# Side-chain choices in a minibinder against YopT

The target, SPbeta prophage-derived uncharacterized protein YopT from Bacillus subtilis: MAGYLNNIALNLEIVLKNKADSPEVSETLVTRICENLLLSKEVSFLKADGSVENFKLSDMEYEITNTEELPE

The starting design, a 76-residue minibinder: HVLVRVRLRLRLEQLKDEPIDLFGVTVEDDPDPGDDVTIDRAIEADAYLDGDNLVLEVDSDDPDDPRALIFTPADN

This is the structural model for those sequences.
Amino acid sequence: MAGYLNNIALNLEIVLKNKADSPEVSETLVTRICENLLLSKEVSFLKADGSVENFKLSDMEYEITNTEELPE
Amino acid sequence: HVLVRVRLRLRLEQLKDEPIDLFGVTVEDDPDPGDDVTIDRAIEADAYLDGDNLVLEVDSDDPDDPRALIFTPADN
């Protein structure tokens, strides 16, 4: 039959963990990550049950709000 | 280790003929084009690039949370 268009507005507050040696290296990595996000046209969610849901990204905005160095 | 906090606002579109669940929210038929289901979540994740794909591996005990988000770039 006919398909239906699902529209989802997903707002995520994400804490990204990385093993960079310094906040400067980490910010460079996150900037590269965010630049790749801006180029993305599709996102897939691997769900806990092992299934995958695929979506077209029609819009994306990001804001880096804080960077914090933790001791190892 | 460094923690970076990011706010992402994503607009997701999908053509389906059945309901789906995302973040424990059931996304059903959209009777009006342009009506959105709004999902707000806070997650922790590890981020890395796998080739051209960005992978966010979610660190969560909640079965409603996905294990990973995989962003695929446009073909260039």
């Amino acid at each position: 039959m006919a398909g239906y268009l699902n529209n989802i507005a997903l707002n995520l507050e994400i804490v990204l963990k990385n093993k960079a040696d310094s906040p400067e290296v980490s910010e460079t990595l996150v900037t590269r990550i965010c630049e790749n996000l801006l180029l993305s046209k599709e996102v897939s969610f691997l769900k806990a049950d092992g299934s995958v849901e695929n979506f077209k990204l029609s819009d994306m905005e990001y804001e880096i709000t804080n960077t914090e160095e933790l001791p190892e | 280790h460094v923690l970076v906090r990011v706010r992402l606002r994503l607009r997701l579109e999908q053509l389906k003929d059945e309901p789906i669940d995302l973040f424990g929210v059931t996304v059903e038929d959209d009777p009006d084009p342009g009506d959105d289901v709004t999902i707000d979540r806070a997650i922790e994740a590890d981020a890395y690039l796998d080739g051209d794909n960005l992978v966010l591996e979610v660190d969560s005990d909640d079965p409603d949370d996905p294990r990973a988000l995989i962003f695929t770039p446009a073909d260039n």

The site consisted largely of strand edges. The binder's long first strand paired with two stretches of YopT, roughly Asn6 to Asn18 and Lys56 to Leu70. Its fourth and sixth strands added further backbone pairing, while its fifth faced a target helix. All structures and outcomes here were computed from a model, so they are plausible predictions that no measurement has verified.

Each round edited the best binder so far, called the incumbent.

## The first strand and the loop beside YopT's N-terminus

Round 1 combined Val2Leu, Arg9Trp and Pro63Leu. Val2 had rested on target Ser26, Arg9 had paired with the backbone of target Glu61, and Pro63 had grazed target Ala48. Predicted binding after these edits was on par with that of the incumbent, so the starting design stayed. Leu2 reached additional target residues, including Pro23 and Glu69, Trp9 lay across target Asn11 and Glu61 to Glu63, and Leu63 met target Ala48. The broader contact brought no evident benefit.

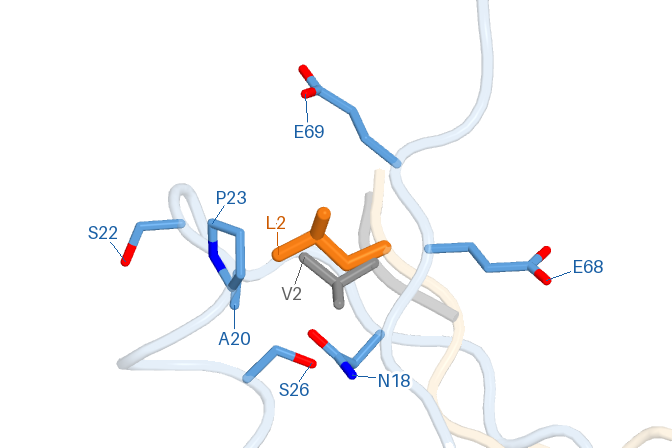
Val2Leu, with the old side chain in gray, the new one in orange, and target residues including Pro23, Ser26 and Glu69 in blue. Throughout, dashed lines are the polar contacts of just the one model drawn; only those that persist from model to model count as bonds in the text.

Round 2 tried Glu13Arg, Asp29Pro and Asp30Ser. Glu13 had touched target Lys56 and Ser58, Asp29 had leaned on target Tyr4, and Asp30 had lacked a stable partner. Against the incumbent, the trio was predicted slightly stronger and was carried forward. Arg13 kept the same contacts, Pro29 added target Asn6, and Ser30 formed a backbone hydrogen bond with target Leu5. A better-seated loop or less negative charge may have helped, but no edit was tested alone.

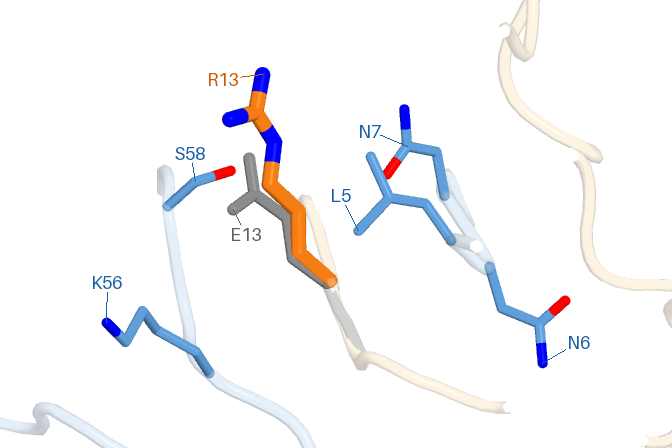
Glu13Arg beside target Asn7, Lys56 and Ser58.

Round 3 made His1Gln, Leu22Trp and Thr38Tyr. His1 had contacted target Lys19 and Glu72, Leu22 had sat against target Phe45 and Phe55, and Thr38 had skimmed target Ala9 and Asn11. Modelled binding afterwards was about the same, and the edits were dropped. Gln1 kept only its backbone pairing with target Leu70, Trp22 added target Ile8, Leu10 and Glu53, and Tyr38 settled on target Ala9. Gains and losses may have cancelled.

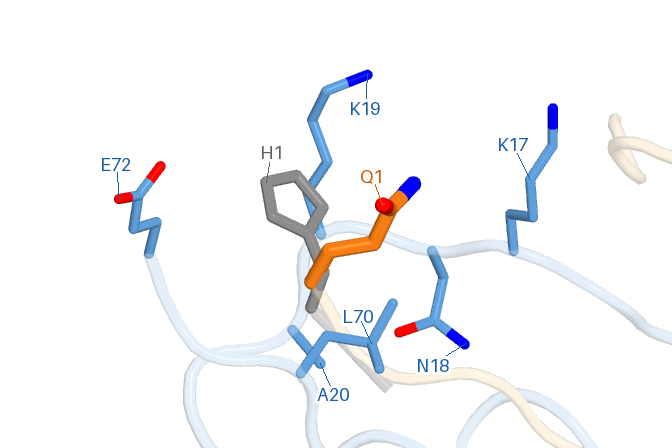
His1Gln near target Lys19, Leu70 and Glu72.

Round 4 brought His1Pro, Gln14Leu and Ser30Thr. His1 had lain by target Lys19 and Glu72, Gln14 had hydrogen-bonded to target Asn6, Glu53 and Asn54, and Ser30 had paired with target Leu5. It seemed that the edits left predicted affinity where it was, and none was kept. Pro1 and Leu14 preserved their backbone pairing, while Thr30 bonded to target Asn6 in place of Leu5. The glutamine's side-chain bonds disappeared, suggesting that they were dispensable here.

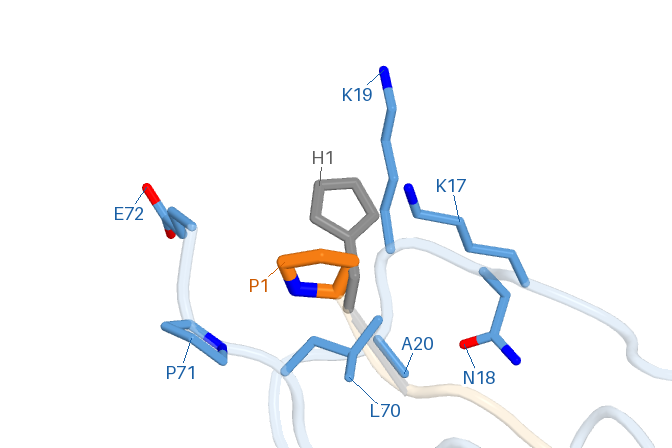
His1Pro with target Lys17, Leu70 and Glu72.

## The helix face and the paired strands

Round 5 tested Leu54Trp alone, on the fifth strand, where leucine had touched Ile33, Asn36 and Leu37 of the target helix. Computed binding was better than that of the incumbent, and Trp54 was carried forward. It met the same target residues, so the likely explanation was that the broad indole ring covered this largely hydrophobic patch more fully.

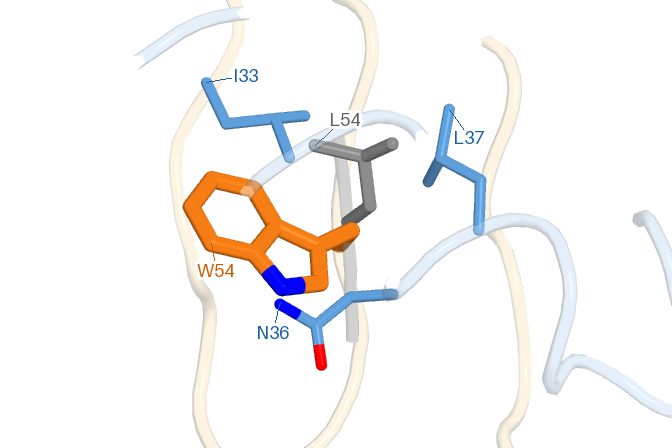
Leu54Trp against target Ile33, Asn36 and Leu37.

Round 6 applied His1Pro, Arg5Glu and Gln14Gly along the first strand. His1 had touched target Lys19 and Glu72, Arg5 target Val15 and Asn66, and Gln14 target Asn6 and Glu53 to Phe55. Versus the incumbent, the prediction was equivalent, and the edits were set aside. Pro1 still paired with target Leu70, Glu5 retained the arginine's contacts, and Gly14 made only a backbone bond with target Leu5. Charge at binder position 5 apparently mattered little.

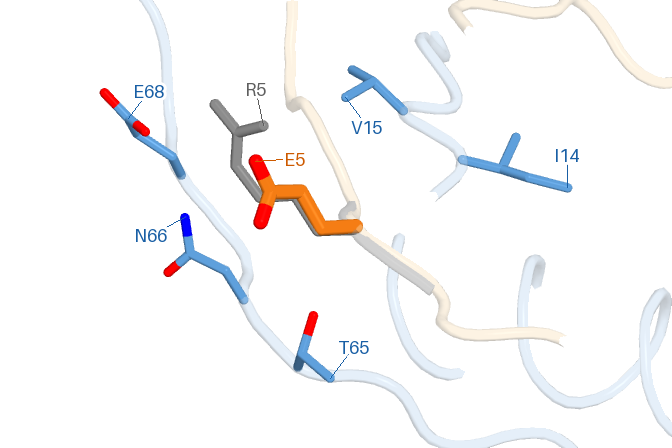
Arg5Glu alongside target Val15, Thr65 and Asn66.

Round 7 combined His1Met, Ser30Gly and Pro33Ala. His1 had contacted target Lys19, Leu70 and Glu72, while both loop residues had engaged target Leu5. Expected binding after the edits was essentially the same, so the incumbent stood. Met1 leaned on target Lys17, Gly30 paired with target Tyr4 and Leu5, and Ala33 had no lasting contact. The loop seemed able to hold on through its backbone.

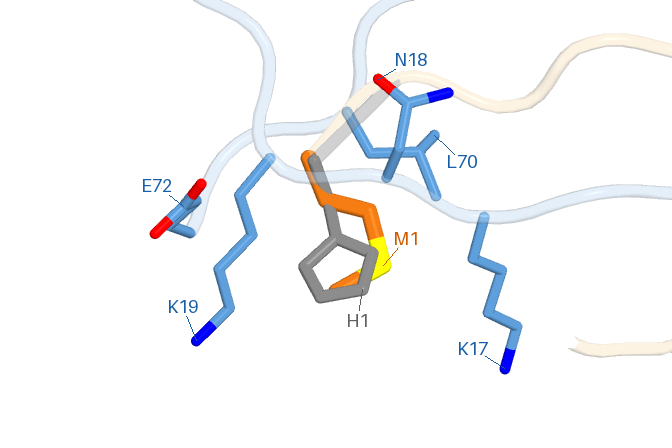
His1Met near target Lys17, Leu70 and Glu72.

Round 8 made Trp54Ile, replacing the ring that had covered target Ile33, Asn36 and Leu37. The edit left predicted affinity lower, and tryptophan stayed. Ile54 touched target Asn36 and Leu37 but no longer reached Ile33. With both leucine and isoleucine ranking below tryptophan, this patch appeared to favor a larger, flatter side chain.

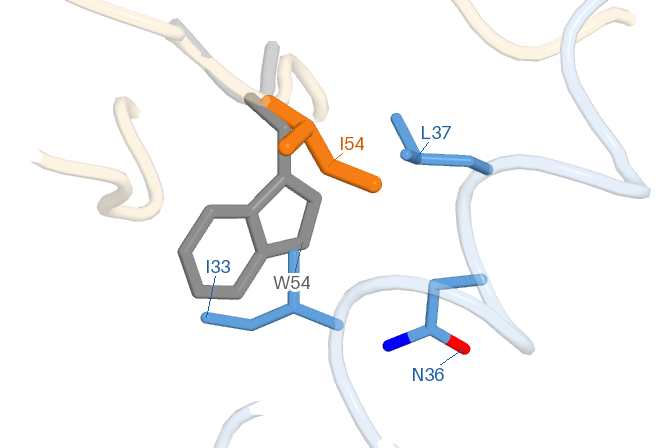
Trp54Ile facing target Ile33, Asn36 and Leu37.

Round 9 tried Ile70Lys on the sixth strand, where isoleucine had paired with the backbone of target Ser44. Modelled binding was on par with that of the incumbent, which was retained. Lys70 made the same pairing, an interaction that probably depended little on the side chain.

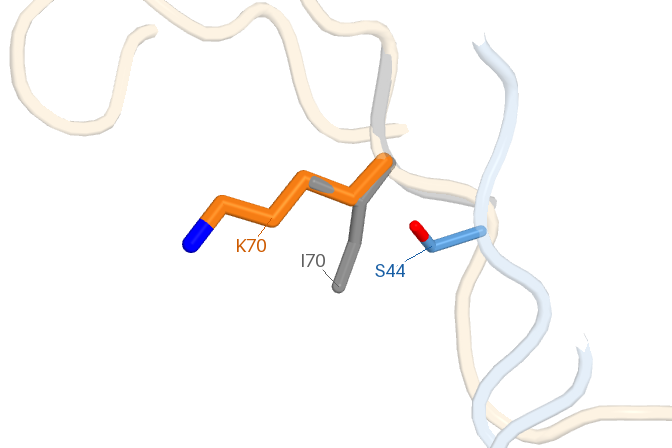
Ile70Lys next to target Ser44.

Round 10 introduced Val2Thr, Leu3Arg and Gln14Asn. Val2 had rested on target Pro23 and Ser26, Leu3 on target Val15, Lys17 and Leu70, and Gln14 had bonded to target Asn6, Glu53 and Asn54. Against the incumbent, the set was computed to be equivalent and was not kept. Thr2 gained hydrogen bonds to target Asn18 and Ser26, while Arg3 lost target Lys17 and Asn14 lost target Glu53. The new bonds may merely have replaced bonds to water.

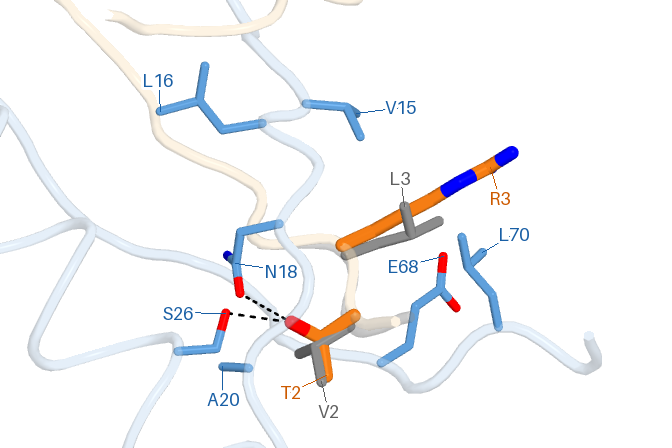
Val2Thr and Leu3Arg among target Val15, Asn18, Ser26 and Leu70.

Round 11 grouped Arg5Ile, Gln14Asn and Asp40Thr. Arg5 had lain on target Val15 and Asn66, Gln14 had held the polar contacts just described, and Asp40 had hydrogen-bonded to target Asn11. Predicted binding afterwards was about the same, leaving the incumbent in place. Ile5 traded target Val15 for Glu13, Asn14 again fell short of target Glu53, and Thr40 kept the bond to target Asn11. Intact backbone pairing probably cushioned these changes.

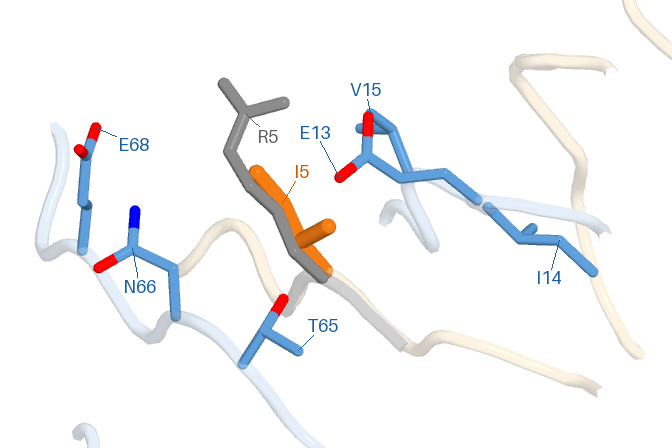
Arg5Ile with target Glu13, Val15 and Asn66.

## Around YopT's N-terminal strand

Round 12 tested Ser30Tyr, at the loop position that had paired with target Leu5. It seemed to leave predicted affinity lower, though with some doubt, and serine stayed. Tyr30 kept the backbone bond, so its contacts did not explain the result. Since glycine and threonine had been tolerated in combined edits, bulk may have been the difficulty.

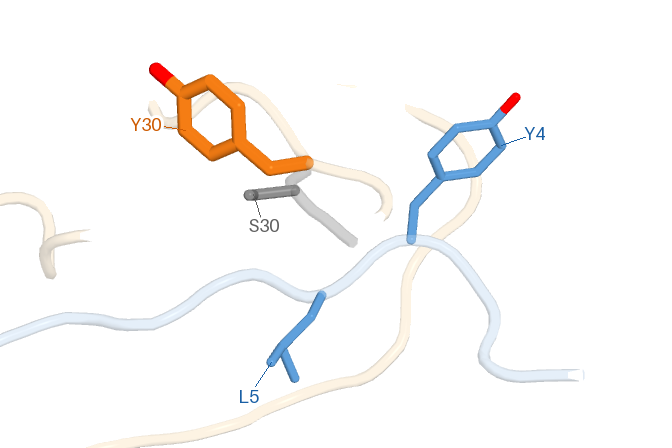
Ser30Tyr beside target Tyr4 and Leu5.

Round 13 made Ile20Val, Asp36Val and Val37Thr. Ile20, on the second strand, had touched target Glu53 and Phe55, loop residue Asp36 had lain along target Asn7, Ile8 and Ala9, and Val37 had paired with that same stretch. Computed binding was slightly better than that of the incumbent, and all three edits were carried forward. Val20 added target Asn6, while Val36 and Thr37 kept their partners. Removing a charge beside an uncharged surface may have helped, although the individual contributions were unresolved.

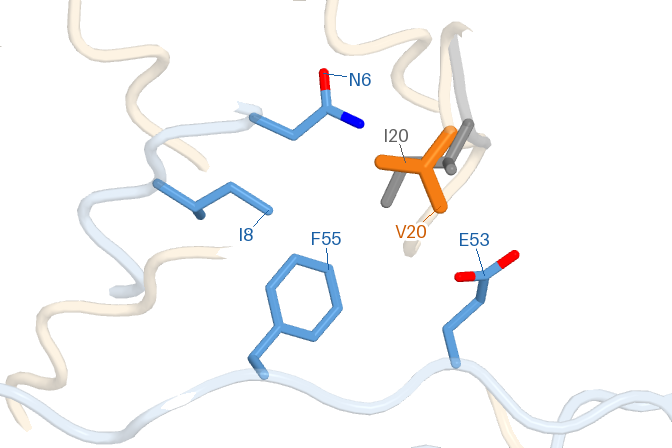
Ile20Val among target Asn6, Ile8, Glu53 and Phe55.

Round 14 tried Glu28Asn, in a loop where glutamate had only brushed target Leu5 and Asn6. Versus the incumbent, it was predicted equivalent and was dropped. Asn28 remained just as peripheral, which probably left its chemistry little to act on.

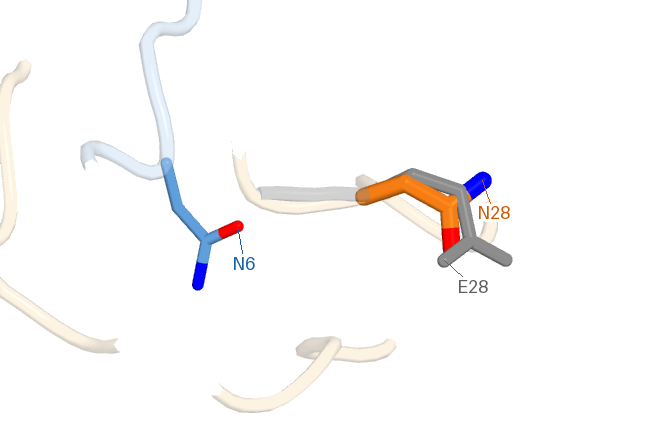
Glu28Asn near target Asn6.

Round 15 combined Asp35Leu, Thr38Ile and Arg41Val. Asp35 and Thr38 had hardly reached the target, while Arg41, on the fourth strand, had paired with target Asn11 and Glu13. Modelled binding after the edits was much the same, and the incumbent remained. The Leu35 backbone bonded to target Asn7, Ile38 stayed marginal, and Val41 added target Leu12. Extra hydrophobicity along this edge apparently offered little.

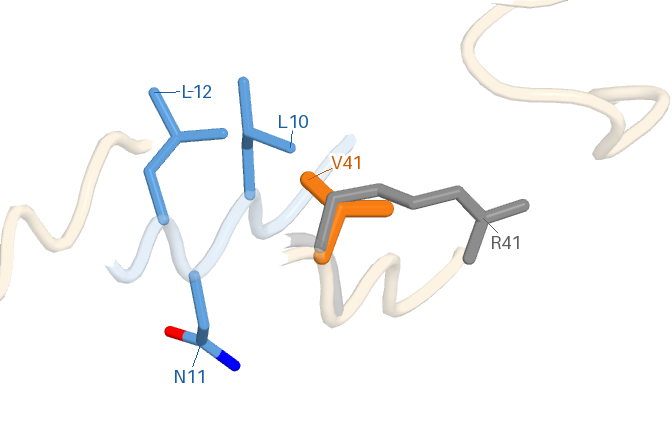
Arg41Val alongside target Leu10, Asn11 and Leu12.

Round 16 brought Arg7Asn, Arg41Leu and Leu56Trp. Arg7 had formed salt bridges with target Glu13 and Glu63, Arg41 had supplied backbone pairing, and Leu56 had grazed target Ile14. The edits left expected affinity lower and were discarded. Asn7 kept only its backbone bond, Leu41 met target Leu12, and Trp56 pressed against target Ile14, Leu16, Ile33, Cys34 and Leu37. The lost salt bridges were a plausible cause, but crowding by Trp56 could not be excluded.

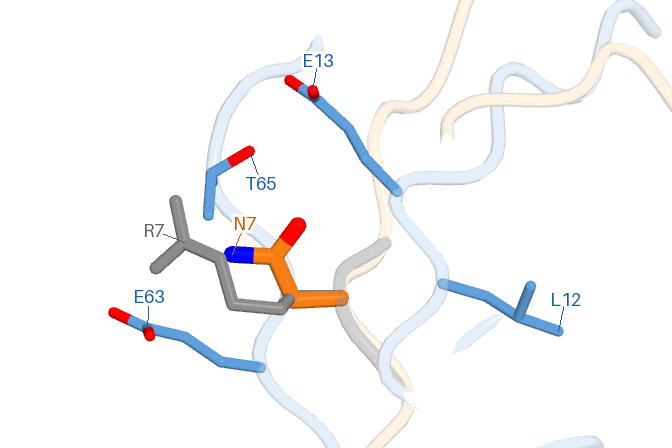
Arg7Asn with target Glu13, Glu63 and Thr65.

## The interface as a whole

The best design overall: HVLVRVRLRLRLRQLKDEPVDLFGVTVEPSPDPGDVTTIDRAIEADAYLDGDNWVLEVDSDDPDDPRALIFTPADN

It carried Glu13Arg, Ile20Val, Asp29Pro, Asp30Ser, Asp36Val, Val37Thr and Leu54Trp. Its predicted binding was far better than that of the start, and its interface was modelled with confidence.

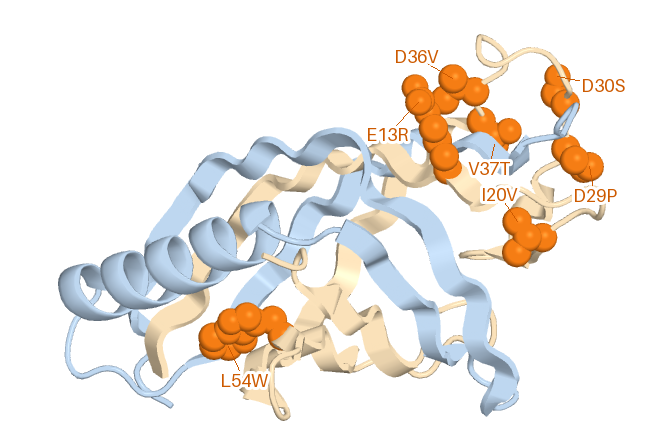
The whole final complex, with the target in pale blue, the binder in pale orange and side chains that differ from the start as orange spheres.

The predictions favored a binder that paired its first, fourth and sixth strands with YopT and supported them with hydrophobic side chains. Binder Leu8, Leu10, Leu12, Phe23 and Phe71 supplied much of that packing, although none was varied. The clearest preference was for tryptophan at binder position 54, against target Ile33, Asn36 and Leu37. Combined edits gave weaker support to binder Arg7 between target Glu13 and Glu63, and to uncharged residues at binder positions 29, 30 and 36.

Binder positions 1, 5, 14, 28 and 70 tolerated different chemistry, and added contacts alone were a poor guide to improvement. The predictions argued against a smaller aliphatic residue at position 54, probably against a bulky one at position 30, and against giving up the Arg7 salt bridges while enlarging position 56.